The target was the FeS assembly SUF system protein from Alphaproteobacteria.

Target sequence: MAFTRDDIVAALKTVFDPEIPVNIWDMGLVYDIAIDDASVVIKMTFTSPTCPMMEELLEQVRDVVQRVTGDVPVRVDLVWTPAWDLSRMSDAARIELDLTEHGW

Starting nanobody, numbered sequentially along the chain: EVQLVESGGGLVKPGGSLRLSCAASGFTFSSYNMAWFRQAPGKEREFVSAINRSGGTLYADSVKGRFTISRDNAKNSLYLQMNSLRAEDTAVYYCAADDNPFAVDLYDDDYDYWGQGTLVTVSS

Predicted complex (target, then binder):
């Protein structure tokens, strides 16, 4: 393969919610990366169904992953179950938010 | 006219520290993602670190834990604190800016504005 799962994860780490200084991967918003010969499917969620920029962010996710996969098509599937919670954040993200969350 | 002007480069021994600055003008600094790239002699320009408009940061694996990116929107300035410098950090360091609202870019062809660079030499 011309790309690996680690390459896709590195691309996902470049994507942020405009309001939160933690990328979507370290937030635990990406639930699954399914790779086969014909396609890559990203399964992900948001912290709330009321986020006003969801469609735009999903398109950005597709675009950054598509740059990695080249000719292999990428689809991003939005899911709401299981619901996201704070336990899904990486240890590094919790440390970063603790430093920035002092005034939350 | 958009300008990005780097400063703070110089000669430093391995294990030393430098703080780079990038002064920005000609655009709404707080609306832009900012990044540092570097180019060593004979090599392609490579990503070092980025900070998005909301303060989210990203680091290349080779500098993680040693370099700290920061920004001061009131001063229209971007900084790179470089600690524990190594010979392989020797390069011209470039400041770059881009207005993508959702992603910082790892690739130099995606950035709109560039500085002229500041040379960092790490030598024993």

Nothing here was measured: every structure and every effect on binding is a computed prediction.

With G55W, P101L and L106H together, predicted binding weakened. In the starting binder, L106 in CDR3 rested against target T14, while G55 and P101 only grazed target P21 and P18, respectively. The mutant could not be placed reliably on the target, and the loss could not be assigned to any one edit.

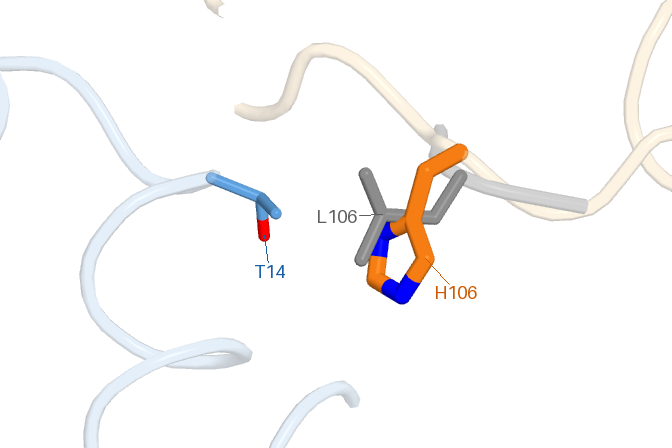
L106H beside target T14, with the old side chain in gray, the new one in orange and the target in blue. Only one of the repeated predictions is pictured each time, with dashes for its possible hydrogen bonds; the text counts only contacts that most of the models share.

Introducing D110R gave looser binding in the prediction. D110 in CDR3 had formed a salt bridge with target R67, and the mutant had no dependable bound arrangement. Reversing the charge probably replaced an attraction with repulsion between two arginines.

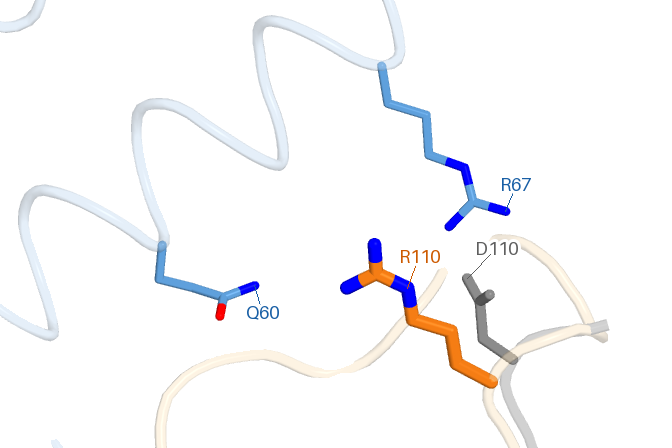
D110R with target Q60 and R67.

With S54Y, the modelled binder held the target about as firmly as before. The CDR2 serine had hydrogen-bonded to the backbone of target P18, whereas tyrosine lay against that proline. One kind of contact may have compensated for the other, and the starting design was retained.

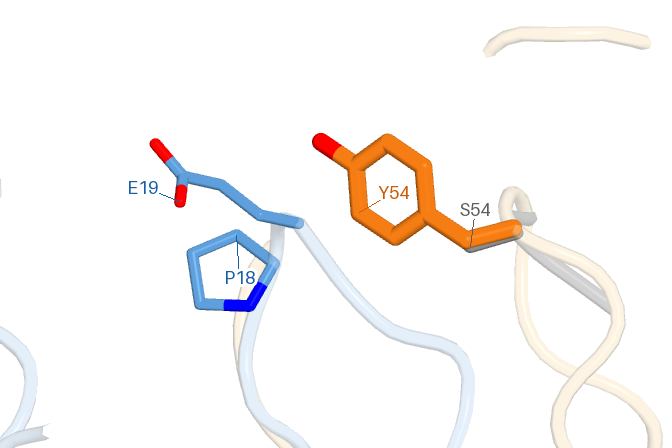
S54Y with target P18 and E19.

The prediction for G56Q was a large setback. G56 in CDR2 had sat just within reach of target F16 and P21, and with glutamine no convincing complex emerged. Glycine needs little room and allows unusual backbone angles, either of which could have mattered here.

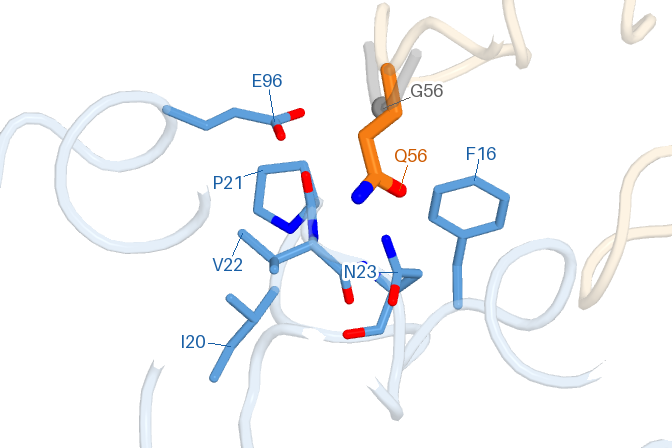
G56Q among target residues including F16, P21 and N23.

For T57V, the predicted call was no real change in binding. Threonine and valine have similar shapes, and both only brushed target F16, suggesting that this CDR2 hydroxyl contributed little. The edit was not kept.

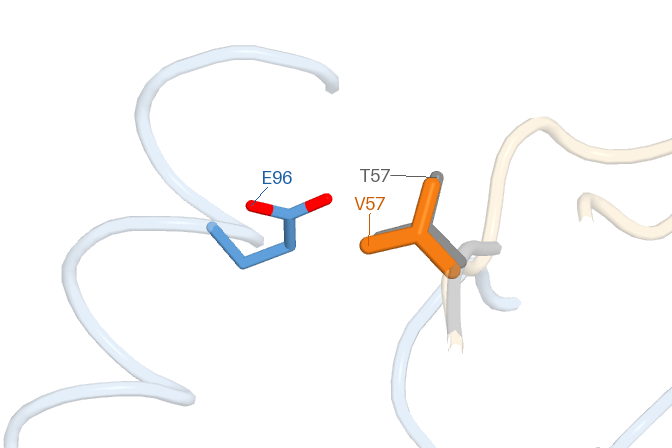
T57V with target E96.

Taken on its own, S54N appeared to favor binding in the model. Like serine, asparagine hydrogen-bonded to the backbone of target P18. Its longer amide side chain may have offered better geometry, though the contacts alone did not explain the gain. This mutant became the best design so far, and N54 was carried forward.

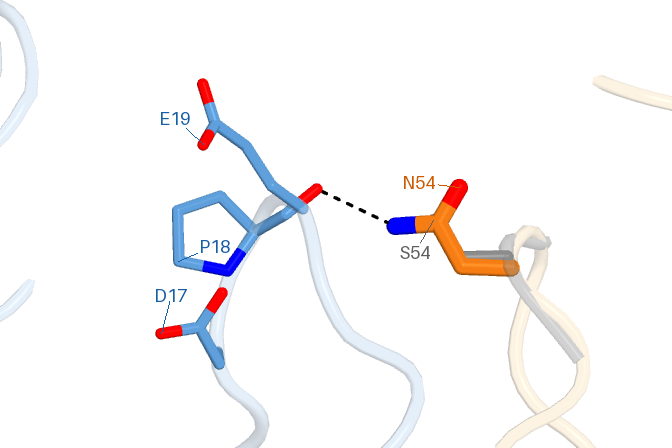
S54N with target D17, P18 and E19.

With L106Y, predicted binding weakened sharply relative to the N54 design. Leucine had leaned on target T14, a helix residue, and the mutant's position on the target was uncertain. The larger, stiffer ring may have been hard to accommodate in the loop as it then stood.

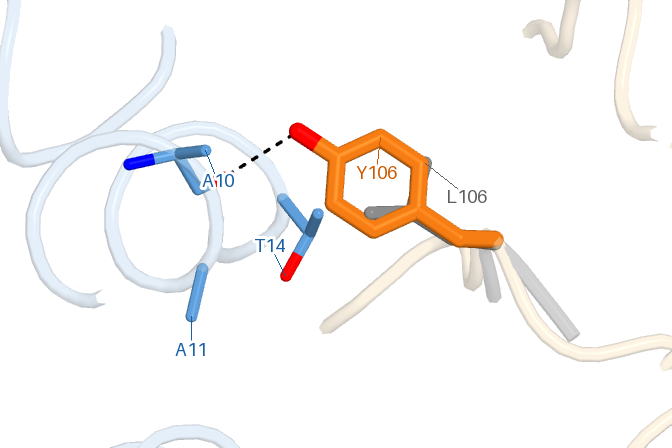
L106Y with target A10, A11 and T14.

When G56A was introduced, the computed result was looser binding. Alanine pressed against target F16 and P21, which glycine had only skimmed, but binder N52 lost its own contact with target F16. Even a methyl group seemed enough to disturb a neighbor, so closer contact at the edited site was no guarantee of a better interface.

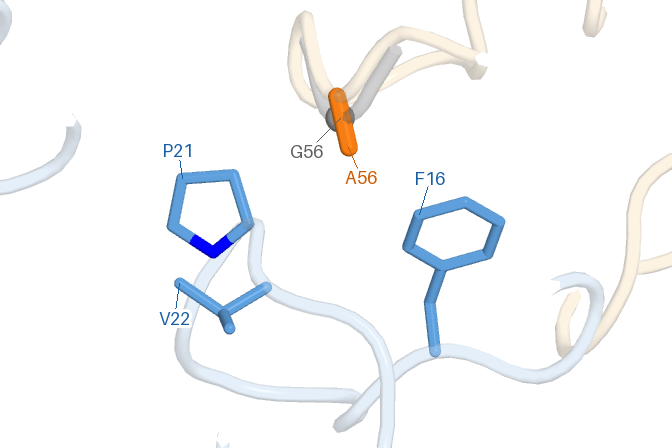
G56A with target F16, P21 and V22.

With N54R, the binder was predicted to hold the target less firmly. Arginine lay along target E19 and P21, giving up the hydrogen bond to the backbone of target P18 without forming a salt bridge to the glutamate. The new packing apparently fell short of what asparagine had provided.

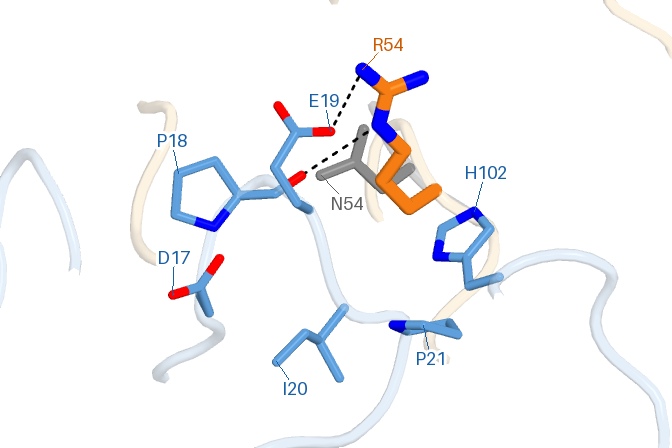
N54R with the target stretch from D17 to P21 and target H102.

In summary, L58I was a predicted setback. Both side chains at this CDR2 position touched target T14, but in the mutant, binder V104 no longer packed against that threonine. Isoleucine branches closer to the backbone than leucine, which may have upset the way the two binder residues shared it.

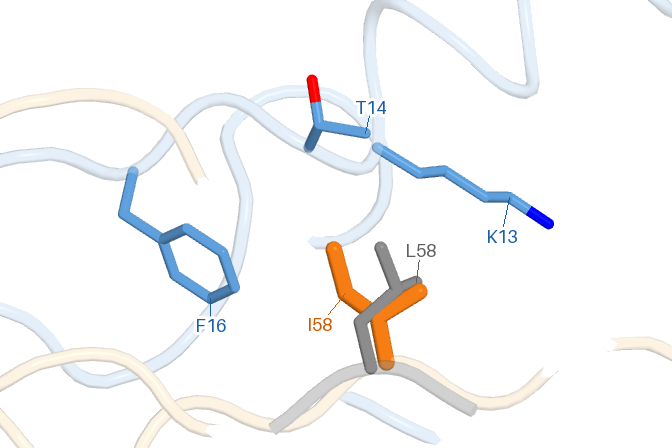
L58I with target K13, T14 and F16.

The predicted call on F102E was greatly reduced binding. F102 in CDR3 had nestled among target M53, E56, L57 and Q60, while its backbone hydrogen-bonded to that of target F16. No trustworthy placement was found for the mutant. Glutamate probably sacrificed the hydrophobic packing and also brought a negative charge close to target E56.

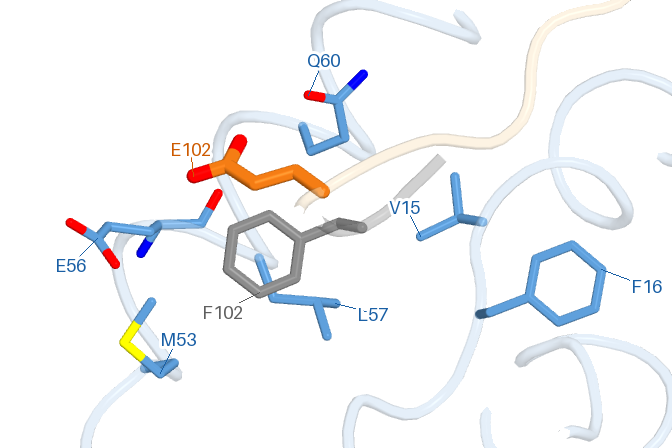
F102E laid onto the earlier design's pose, with target V15, F16, M53, E56, L57 and Q60.

Taken together, N54Y, N100R and L106Y appeared to strongly disfavor binding in the model. In the best design so far, N54 had hydrogen-bonded to the backbone of target P18, N100 had hydrogen-bonded to target Q60, and L106 had rested on target T14. With all three enlarged, the binding mode was unresolved, and their separate effects could not be told apart.

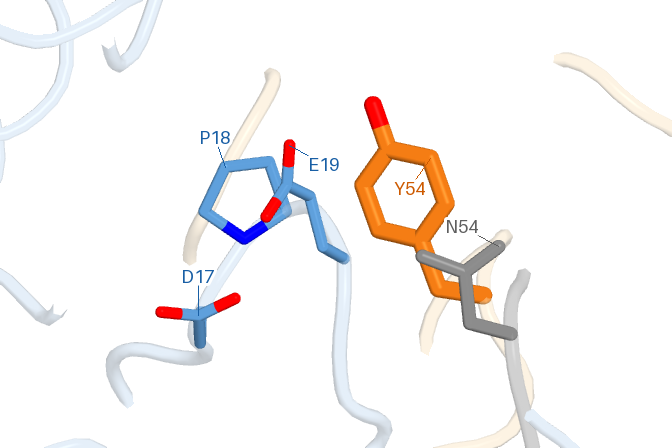
N54Y with target D17, P18 and E19.

With A103K, computed binding weakened. The CDR3 alanine had fitted against target V15 and Q60. Lysine still met target V15 but reached target V64 instead of Q60, and binder N100 lost its hydrogen bond to that glutamine. A small side chain here likely left room for the neighboring polar contact.

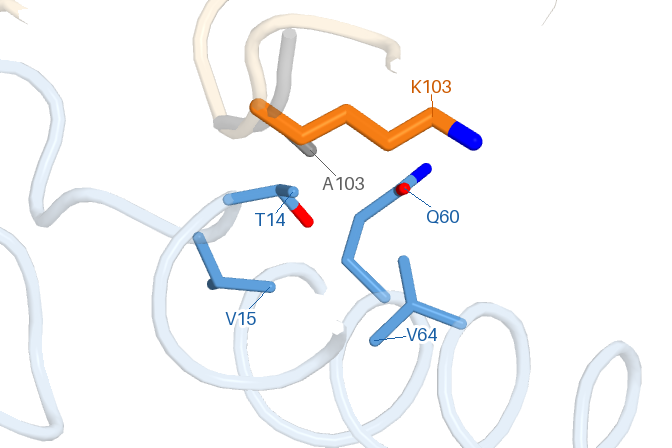
A103K with target T14, V15, Q60 and V64.

Introducing P101R gave tighter predicted binding. Proline had made no consistent contact with the target, whereas arginine lay against target M53 and formed a salt bridge with target E56. Its hydrocarbon stem and charged tip plausibly suited a patch where a nonpolar residue adjoined an acidic one. The best design so far now carried N54 and R101.

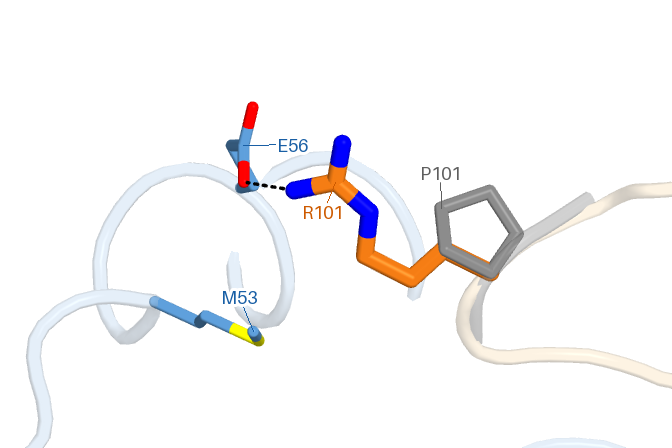
P101R with target M53 and E56.

With N52T, the modelled binder held the target about as firmly. Threonine preserved this CDR2 position's packing against target F16, although binder V104 lost its contact with the same ring. That loss seemed to cost little, but with no clear gain the edit was not adopted.

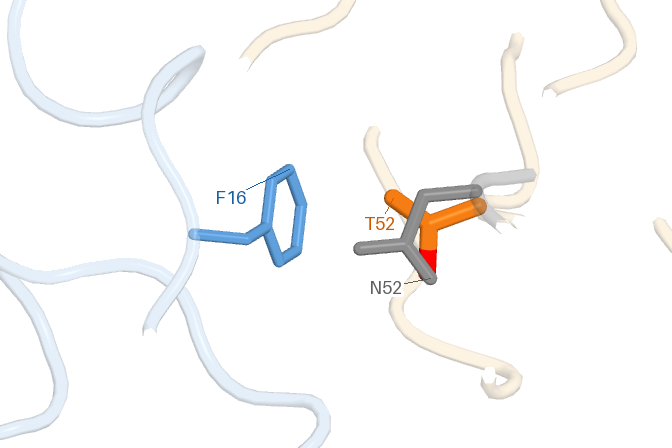
N52T with target F16.

The verdict on L106Y, now in the design containing R101, was a predicted setback. Tyrosine touched target T14 as leucine had, but binder V104 stopped packing there. The same contact had disappeared with L58I, suggesting that the fit around this threonine was easily disturbed.

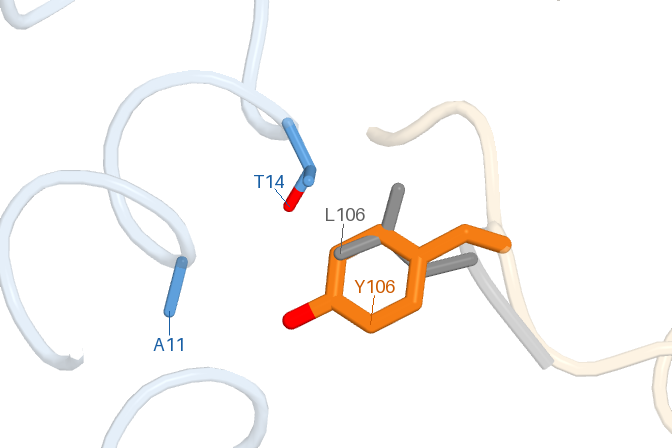
L106Y with target A11 and T14.

For G56L, the predicted call was much weaker binding. Leucine made only glancing contact with target F16, P21 and N23, while binder V104 lost its packing against target T14 and F16. As with glutamine and alanine, replacing glycine seemed to spoil the fit, and here the disturbance reached from CDR2 into CDR3.

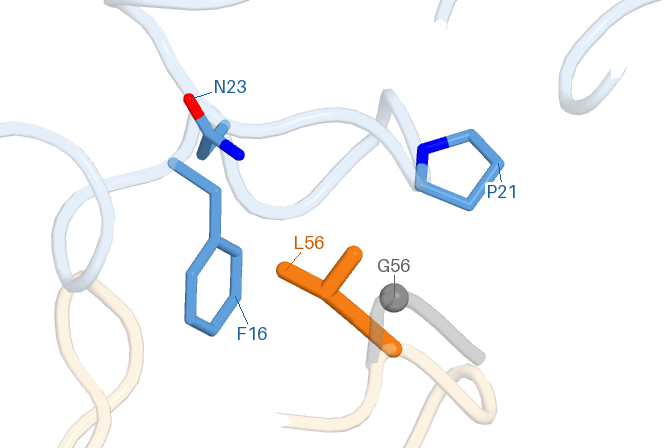
G56L with target F16, P21 and N23.

Taken as a set, N52T, D105S and L106Y appeared to strongly favor binding in the model, and all three were kept. Binder Y106 now packed against target A10 and T14 and hydrogen-bonded to the backbone of A10. Binder D105 had only grazed target R67, and its serine replacement made no lasting contact. Binder T52 still met target F16, and binder N54 gained packing against target P21, while binder V104 lost its contact with target F16.

On this same background, N52T alone had been neutral and L106Y alone unfavorable. A smaller, uncharged residue at binder position 105 may have let the loop seat the tyrosine better. However, D105S was never tried alone, so the gain could be credited only to the combination.

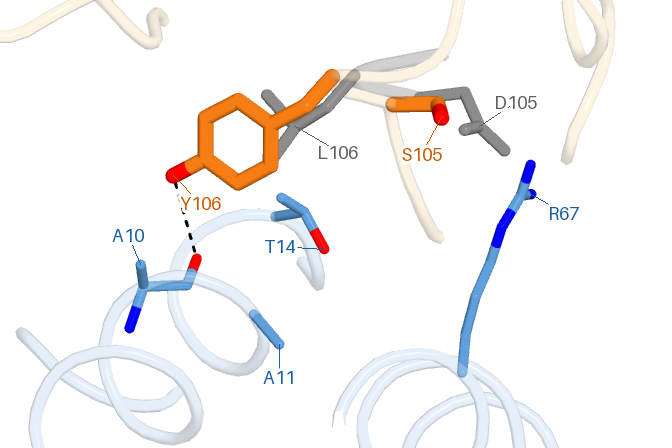
L106Y and D105S with target A10, A11, T14 and R67.

This last mutant was the best design overall, with predicted binding far better than at the start. It carried N52T, S54N, P101R, D105S and L106Y.

Final sequence: EVQLVESGGGLVKPGGSLRLSCAASGFTFSSYNMAWFRQAPGKEREFVSAITRNGGTLYADSVKGRFTISRDNAKNSLYLQMNSLRAEDTAVYYCAADDNRFAVSYYDDDYDYWGQGTLVTVSS

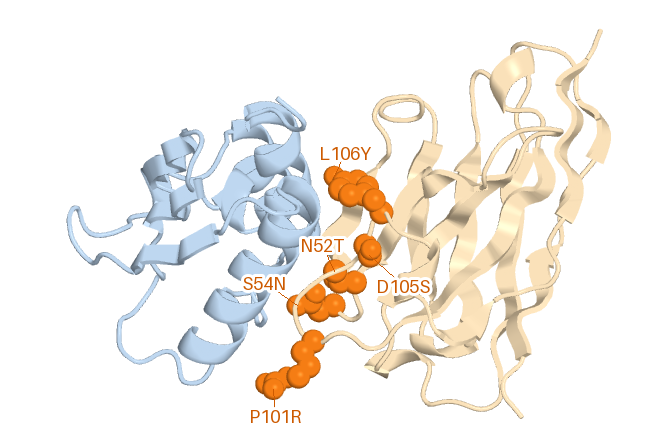
The final complex, with the target in pale blue, the binder in pale orange and the side chains that differ from the start as orange spheres.

The predictions favored a binder whose CDR3 carried most of the interface. The backbones of binder F102 and V104 paired with those of target F16 and T14, and the F102 ring sat among target P18, M53, E56, L57 and Q60. Around this core, they favored a small A103 against target V15, with binder N100 free to hydrogen-bond to target Q60. Charges were complementary: binder R101 faced target E56, while binder D109 and D110 faced target R67, against which binder Y107 also packed. In CDR2, the preferred residues were asparagine at 54 for the backbone of target P18, glycine at 56, leucine at 58 for target T14, and either asparagine or threonine at 52 for target F16.

The predictions disfavored an acid at binder position 102, arginine at 54 or 110, lysine at 103, isoleucine at 58 and every replacement tried for G56. Edits that cost binder V104 its packing against target T14 consistently fared worse. At binder position 106, leucine was favored when nothing else changed, and tyrosine, reaching the backbone of target A10, was favored only in the company of T52 and S105.